# Tuning a nanobody against a DUF3127 protein

The target is a DUF3127 domain-containing protein from Pseudomonadota. The site combines a stretch of loop, where acidic and hydrophobic residues lie close together, with nearby strands and the N-terminus.

Target sequence: MAVLEGNVAFVNLDEHEVYQGQSTGKYSLVLSLESADADKLAEQGVKLREYEGTKQRKFASKYDVPLFDAEGMDFNGRLTRGSKVRIAYQEGQEHPVHGVSTYLNKVKVLELAEAADGGGDF

Starting nanobody: QVQLQESGGGLVQAGGSLRLSCKASGIEFIDALTTWYRQAPGKERELVALINRGGGTYTVDSVKGRFTISRDNVQNTVYLEMNNLKPEDTAVYYCNAWSGSPRKQYWGQGTQVTVSS

The two are predicted to dock like this:
């Protein structure tokens, strides 16, 4: 298991991810990663996707995932695309087709991107 | 109200062993992500080990093979078994729990572990 920093490309941490109209049963976070971190994951058997010159990896959990602010306090806002985060994650067993799985345990929000979707309190 | 109480800390010689316990009331560890953190004087608090709701465990590389986290759901207690202790393991160890209902983390008061050379 490791700690990793990256920028949010996609986020489904409030509700399960939906694919083709069906819940996947999992929360997910897709990070854009620096080349060095992406290379390290690849050496460990994790498959990555390249998008517009940036390596990306999805991290998923069947359980809801705690979020914290940069000071380590509970984060009660909405995590947005472009935010910088640090995650704690676990690698699973290697699958012959899908490679090594990556399970998400915790998210620390280091820098929250613009709240375009109104990530305010009630 | 949620309370977490750590115990099992103390003074031990290098190469020795300790088992820390974290007993909870007001929250069930089977429903929580539970984490041991530690903080040495003048250092940032750091994650040491965690156990998720499904029983999956993690330990950081610096303690891998020496520390083991486990959970007893009947006694509602999480353990950190620490073997082959080193002076750099000297810190206050904190138990942390998060269940998501409410979306709030809970902390114990900490237990001191001191490893002498």
């Amino acid at each position: 298991m490791a700690v990793l920093e990256g920028n949010v490309a996609f986020v489904n941490l409030d509700e399960h991810e939906v694919y083709q109209g069906q819940s996947t049963g999992k929360y997910s976070l897709v990070l854009s990663l620096e080349s060095a971190d992406a290379d390290k994951l690849a050496e460990q058997g994790v498959k990555l996707r390249e998008y517009e010159g940036t390596k990306q990896r999805k991290f998923a959990s069947k359980y809801d995932v705690p979020l914290f602010d940069a000071e380590g306090m509970d984060f009660n806002g909405r995590l947005t695309r472009g935010s910088k985060v640090r995650i704690a994650y676990q690698e699973g067993q290697e699958h012959p087709v899908h490679g090594v799985s990556t399970y998400l345990n915790k998210v620390k929000v280091l820098e929250l991107a613009e709240a375009a979707d109104g990530g305010g309190d009630f | 109200q949620v309370q977490l109480q750590e115990s099992g800390g103390g003074l031990v010689q290098a190469g020795g062993s300790l088992r820390l316990s974290c007993k909870a009331s007001g929250i069930e560890f089977i429903d929580a992500l539970t984490t041991w953190y530690r903080q040495a004087p003048g250092k940032e608090r750091e994650l040491v080990a965690l156990i998720n709701r499904g029983g999956g465990t993690y330990t950081v590389d610096s303690v891998k093979g020496r520390f083991t986290i486990s959970r007893d759901n009947v006694q509602n207690t999480v353990y950190l078994e620490m073997n082959n202790l080193k002076p750099e393991d000297t810190a206050v160890y904190y138990c942390n729990a998060w269940s998501g209902s409410p979306r709030k983390q809970y902390w114990g008061q900490g237990t001191q572990v001191t490893v002498s050379s």

Residues are numbered sequentially along each chain, without an antibody numbering scheme. Nothing here is measured: every structure and every effect on binding is a prediction.

Initially, the binder's Leu33, Thr35, Tyr37 and Leu47 gather around target Lys106. CDR2 reaches target Met1, Tyr63, Asp64, Gln90 and Asn105, while CDR3 lies along the loop from Asp64 to Asp74. Each candidate is built on, and compared with, the best design so far, called the incumbent.

## 1. L33Q

L33Q, in CDR1, is expected to reduce affinity sharply. Binder Leu33 rests against target Pro66 and Lys106, whereas the glutamine version cannot be placed reliably on the target. A polar amide is probably a poor partner for the proline ring and the hydrocarbon stem of lysine.

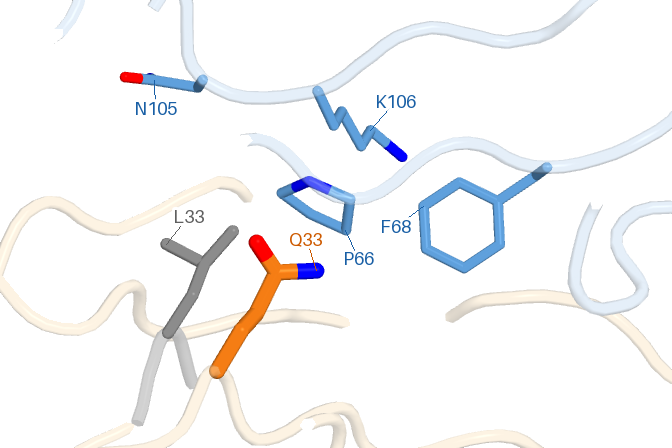
L33Q near target Pro66 and Lys106, with the old side chain in gray, the new one in orange and target residues in blue. Each close-up shows one of several predicted models, with close polar atoms joined by dashes; some don't hold up in repeat predictions, and the text doesn't count them.

## 2. L33Q and W98V

Pairing L33Q with W98V in CDR3 has a strongly negative predicted effect. Binder Trp98 covers target Asp64, Val65 and Pro66, and valine offers much less surface. The binding mode becomes uncertain, but L33Q does that alone, so valine's share is unknown.

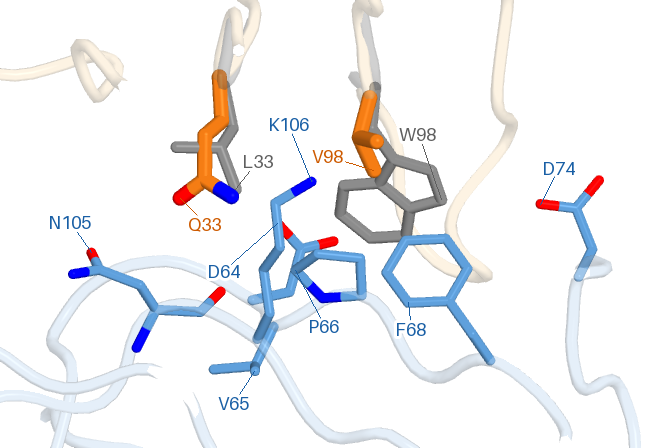
L33Q and W98V laid onto the incumbent's pose, near target Asp64, Val65, Pro66 and Lys106.

## 3. G100H

The CDR3 mutation G100H is predicted to weaken binding. Binder Gly100 only grazes target Asp64, yet histidine leaves no dependable model of the complex. So slight a contact explains little; the loop may need glycine's small size or backbone freedom.

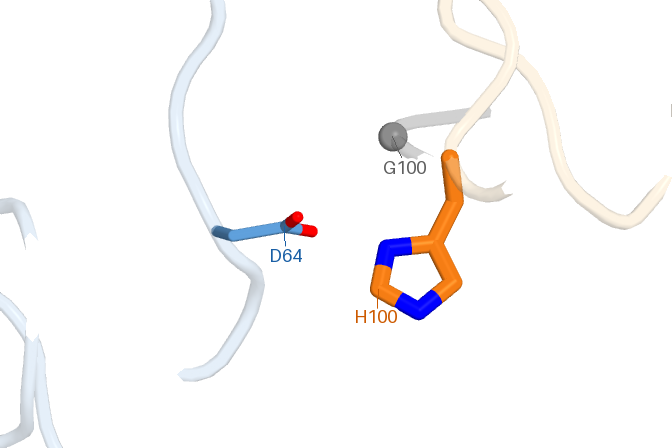
G100H beside target Asp64.

## 4. K104N

For K104N, also in CDR3, the predicted effect is strongly negative. Binder Lys104 makes only marginal contact with target Asp74, and the candidate has no well-defined placement. Perhaps the positive charge helps near this acidic loop even without a salt bridge.

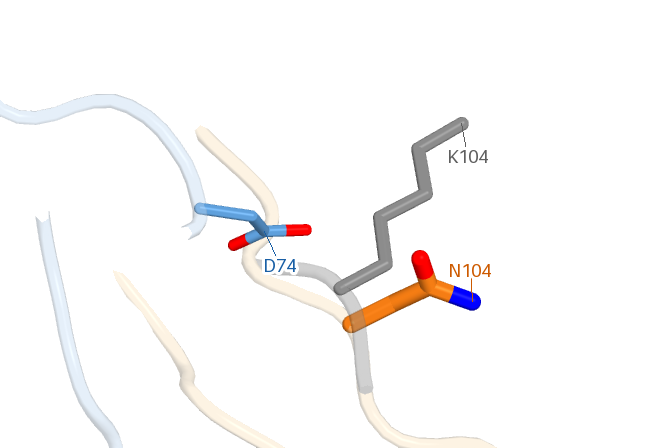
K104N beside target Asp74.

## 5. Y58T

Y58T, in CDR2, is expected to enhance affinity. Binder Tyr58 lies against target Met1 and Gln90 and hydrogen-bonds to the Met1 backbone; the smaller threonine sits against Ala2 instead. Elsewhere, binder Trp98 gains contact with target Phe68, while binder Thr57 loses its backbone hydrogen bond to Gln90.

Removing the ring may let the nanobody settle more comfortably, although the contacts alone do not establish this. The candidate becomes the incumbent.

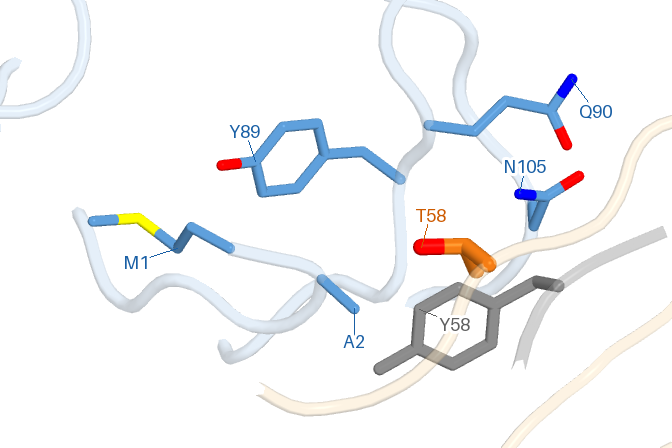
Y58T near target Met1, Ala2 and Gln90.

## 6. K104R

K104R leaves predicted affinity essentially unchanged. Arginine, like lysine, just brushes target Asp74. Binder Leu50 picks up contact with target Lys106, but binder Trp98 loses Val65 and binder Gln105 loses its backbone hydrogen bond to Asp74.

Together with K104N, this suggests that position 104 suits a long, positive side chain. The incumbent keeps its lysine.

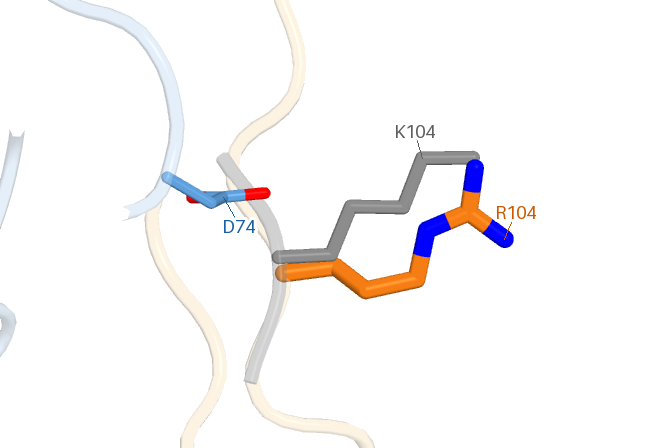
K104R beside target Asp74.

## 7. Q105E

In CDR3, Q105E is predicted to weaken binding greatly. Binder Gln105 leans on target Phe68, hydrogen-bonds to the Gly72 backbone and uses its own backbone to bond with Asp74. With glutamate, no convincing complex emerges. The shape is similar, but the side chain can no longer donate a hydrogen bond, and its charge probably repels Asp74.

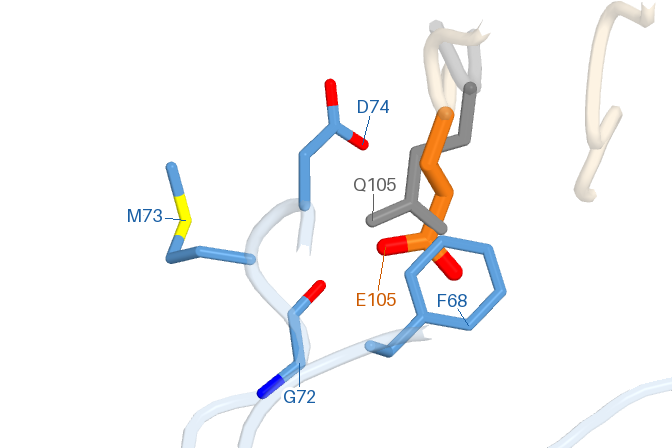
Q105E near target Phe68, Gly72 and Asp74.

## 8. Q105R

A large reduction in affinity is expected from Q105R. Arginine could in principle pair with target Asp74, yet the nanobody's placement becomes unreliable. Since both charges fare badly, repulsion cannot be the whole story at this position. The space beside target Phe68 and Gly72 may prefer a compact, neutral group.

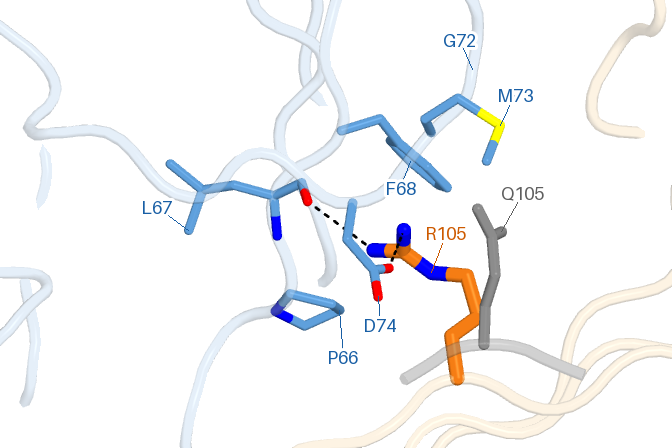
Q105R near target Phe68, Gly72 and Asp74.

## 9. G56P and W98Y

With G56P in CDR2 and W98Y in CDR3, the predicted effect is positive. Binder Tyr98 keeps tryptophan's contact with target Pro66 and trades its packing on Asp64, Val65 and Phe68 for a hydrogen bond to Asp64. Binder Pro56, like the glycine, only skims target Gln90. Nearby, binder Asn52 gives up a hydrogen bond to Gln90 and rests on target Tyr63, to which binder Gly54 now makes a backbone hydrogen bond.

Tyrosine offers both a ring and a donor, and proline may stiffen CDR2, but their contributions cannot be separated. Both mutations enter the incumbent.

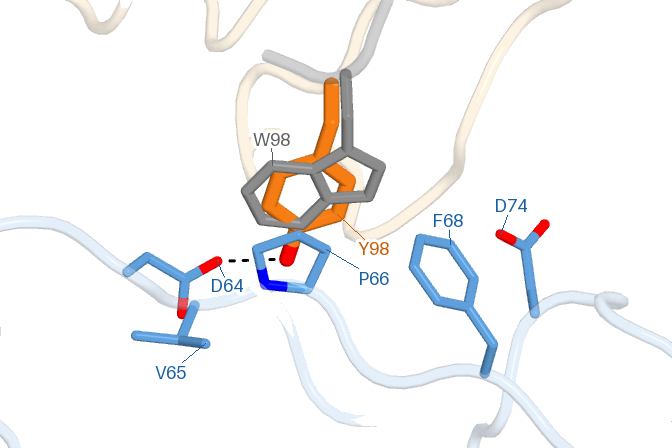
W98Y near target Asp64, Val65, Pro66 and Phe68.

## 10. L50Q and T59K

Together, the CDR2 mutations L50Q and T59K are expected to reduce affinity steeply. Binder Leu50 nestles against target Met1 and Asn105, and binder Thr59 forms a backbone-to-backbone hydrogen bond with Met1. The candidate has no trustworthy pose. Glutamine may spoil the hydrophobic contact or lysine may disturb the backbone pairing; either or both could be responsible.

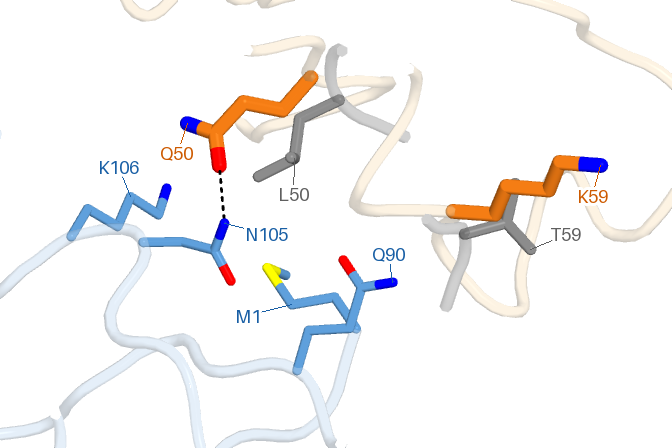
L50Q and T59K near target Met1, Gln90 and Asn105.

## 11. Y98N

Predicted binding is much weaker with Y98N. Binder Asn98 still touches target Pro66, but the hydrogen bond to Asp64 disappears. Tryptophan also works here without that bond, so the loss of a broad aromatic surface probably matters too.

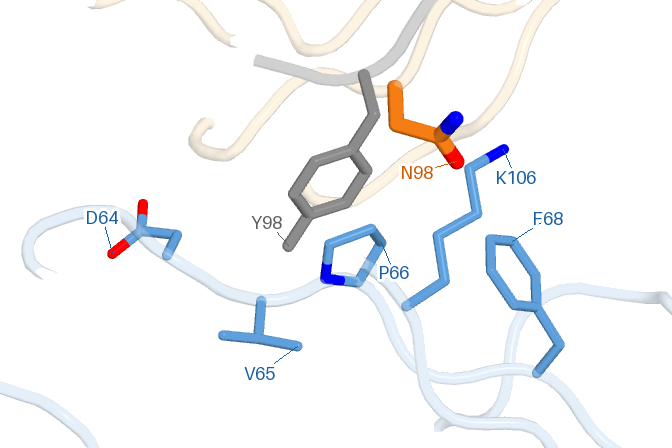
Y98N near target Asp64 and Pro66.

## 12. L33R

L33R has a strongly negative predicted effect. Leucine's snug contact with target Pro66 and Lys106 gives way to an uncertain binding mode. As with glutamine, a polar group replaces a hydrophobic one, and arginine may also repel Lys106.

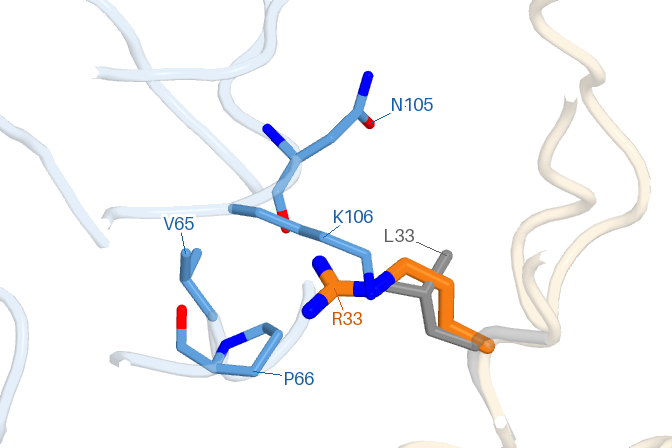
L33R laid onto the incumbent's pose, near target Pro66 and Lys106.

## 13. L33Y

L33Y is predicted to weaken binding substantially. Binder Tyr33 retains the contacts with target Pro66 and Lys106 and adds a hydrogen bond to the backbone of target Asn105. Around it, binder Arg53 and Gly54 lose their hold on target Tyr63, which Pro56 now touches. Binder Thr58 switches from packing to hydrogen bonding with Gln90, and Tyr98 reaches Phe68.

These exchanges do not clearly explain the loss, though the larger ring may push the interface out of register. An extra hydrogen bond is no guarantee of improvement.

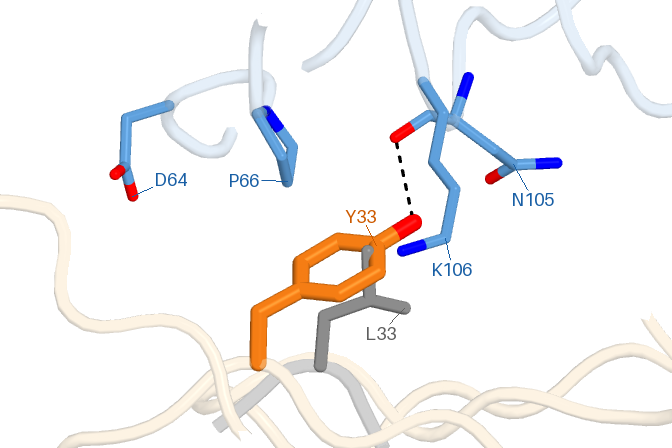
L33Y near target Pro66, Asn105 and Lys106.

## 14. Q105N

Q105N is expected to enhance affinity greatly. Binder Asn105 keeps the contact with target Phe68 and the backbone hydrogen bond to Asp74, while its side chain now bonds to Asp74 instead of Gly72. Framework Arg45 takes over the bond to the Gly72 backbone. Binder Tyr37 also gains packing on target Lys106, and Tyr98 on Val65.

Shortening the side chain by one methylene seems to position the neutral amide better and let its neighbors close in. This candidate is the new incumbent.

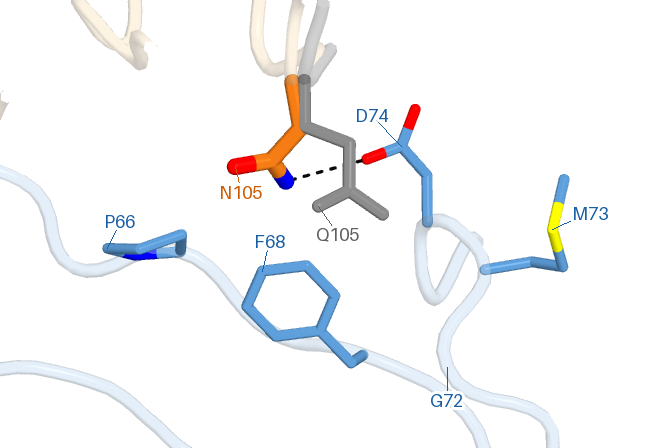
Q105N near target Phe68, Gly72 and Asp74.

## 15. R103Y

The predicted effect of R103Y, in CDR3, is large and negative. Binder Arg103 forms salt bridges with target Asp14 and Asp64, whereas tyrosine finds no lasting contact. A neutral ring apparently cannot replace a positive charge between these carboxylates.

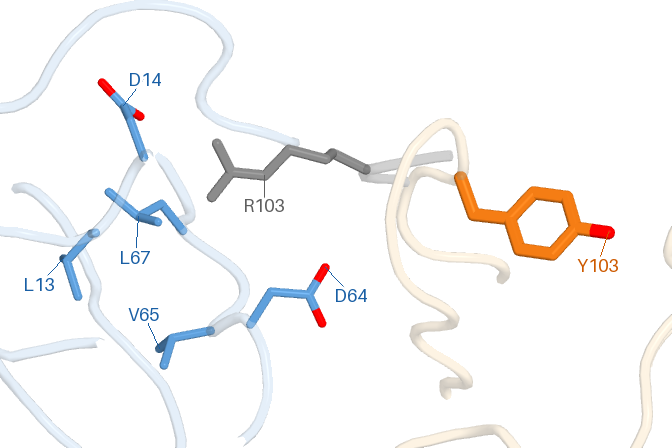
R103Y near target Asp14 and Asp64.

## 16. L33Y and Y98L

Combining L33Y with Y98L is predicted to weaken binding severely. The incumbent's Leu33 and Tyr98 both rest on target Pro66, and Tyr98 also covers Val65 and hydrogen-bonds to Asp64. Leucine cannot make that bond, and the candidate finds no reliable placement. Because L33Y is already unfavorable in an earlier incumbent, the effect of Y98L itself remains unresolved.

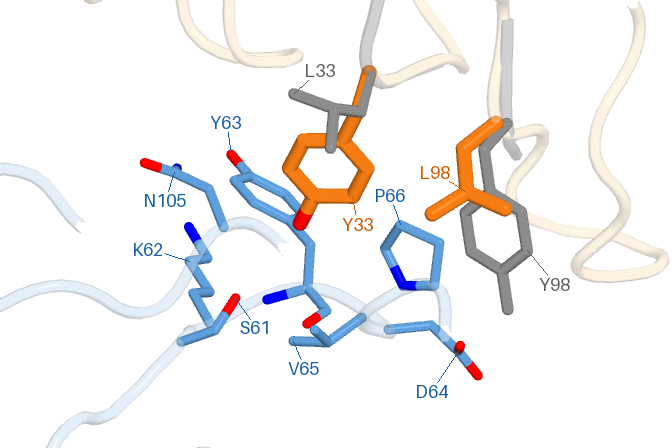
L33Y and Y98L laid onto the incumbent's pose, near target Asp64, Val65 and Pro66.

## What the predictions favor

The best design is candidate 14, carrying G56P, Y58T, W98Y and Q105N. Its interface is modelled with confidence, and it is predicted to bind far more strongly than the starting nanobody.

Final sequence: QVQLQESGGGLVQAGGSLRLSCKASGIEFIDALTTWYRQAPGKERELVALINRGGPTTTVDSVKGRFTISRDNVQNTVYLEMNNLKPEDTAVYYCNAYSGSPRKNYWGQGTQVTVSS

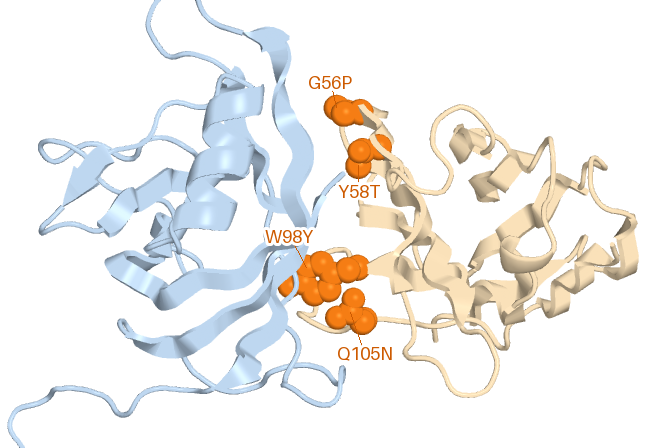
The final complex, with the target in pale blue, the binder in pale orange and the mutated side chains as orange spheres.

Against target Pro66 and Lys106, the predictions favor a medium-sized hydrophobic residue, leucine, at binder position 33. Binder Thr35, Tyr37 and Asn96 supply hydrogen bonds to Lys106. At the target's N-terminus, a small threonine is preferred to tyrosine at position 58, alongside Leu50 and the backbone of Thr59.

Along the acidic loop, the favored binder has an aromatic residue at 98, arginine at 103 to bridge target Asp14 and Asp64, and lysine or arginine at 104. Position 105 does best with a short, neutral amide that touches target Phe68 and bonds to Asp74.

The predictions argue against polar or bulky replacements at 33, histidine in place of Gly100, a small polar residue at 98, loss of the positive charge at 103 or 104, and a charged side chain at 105.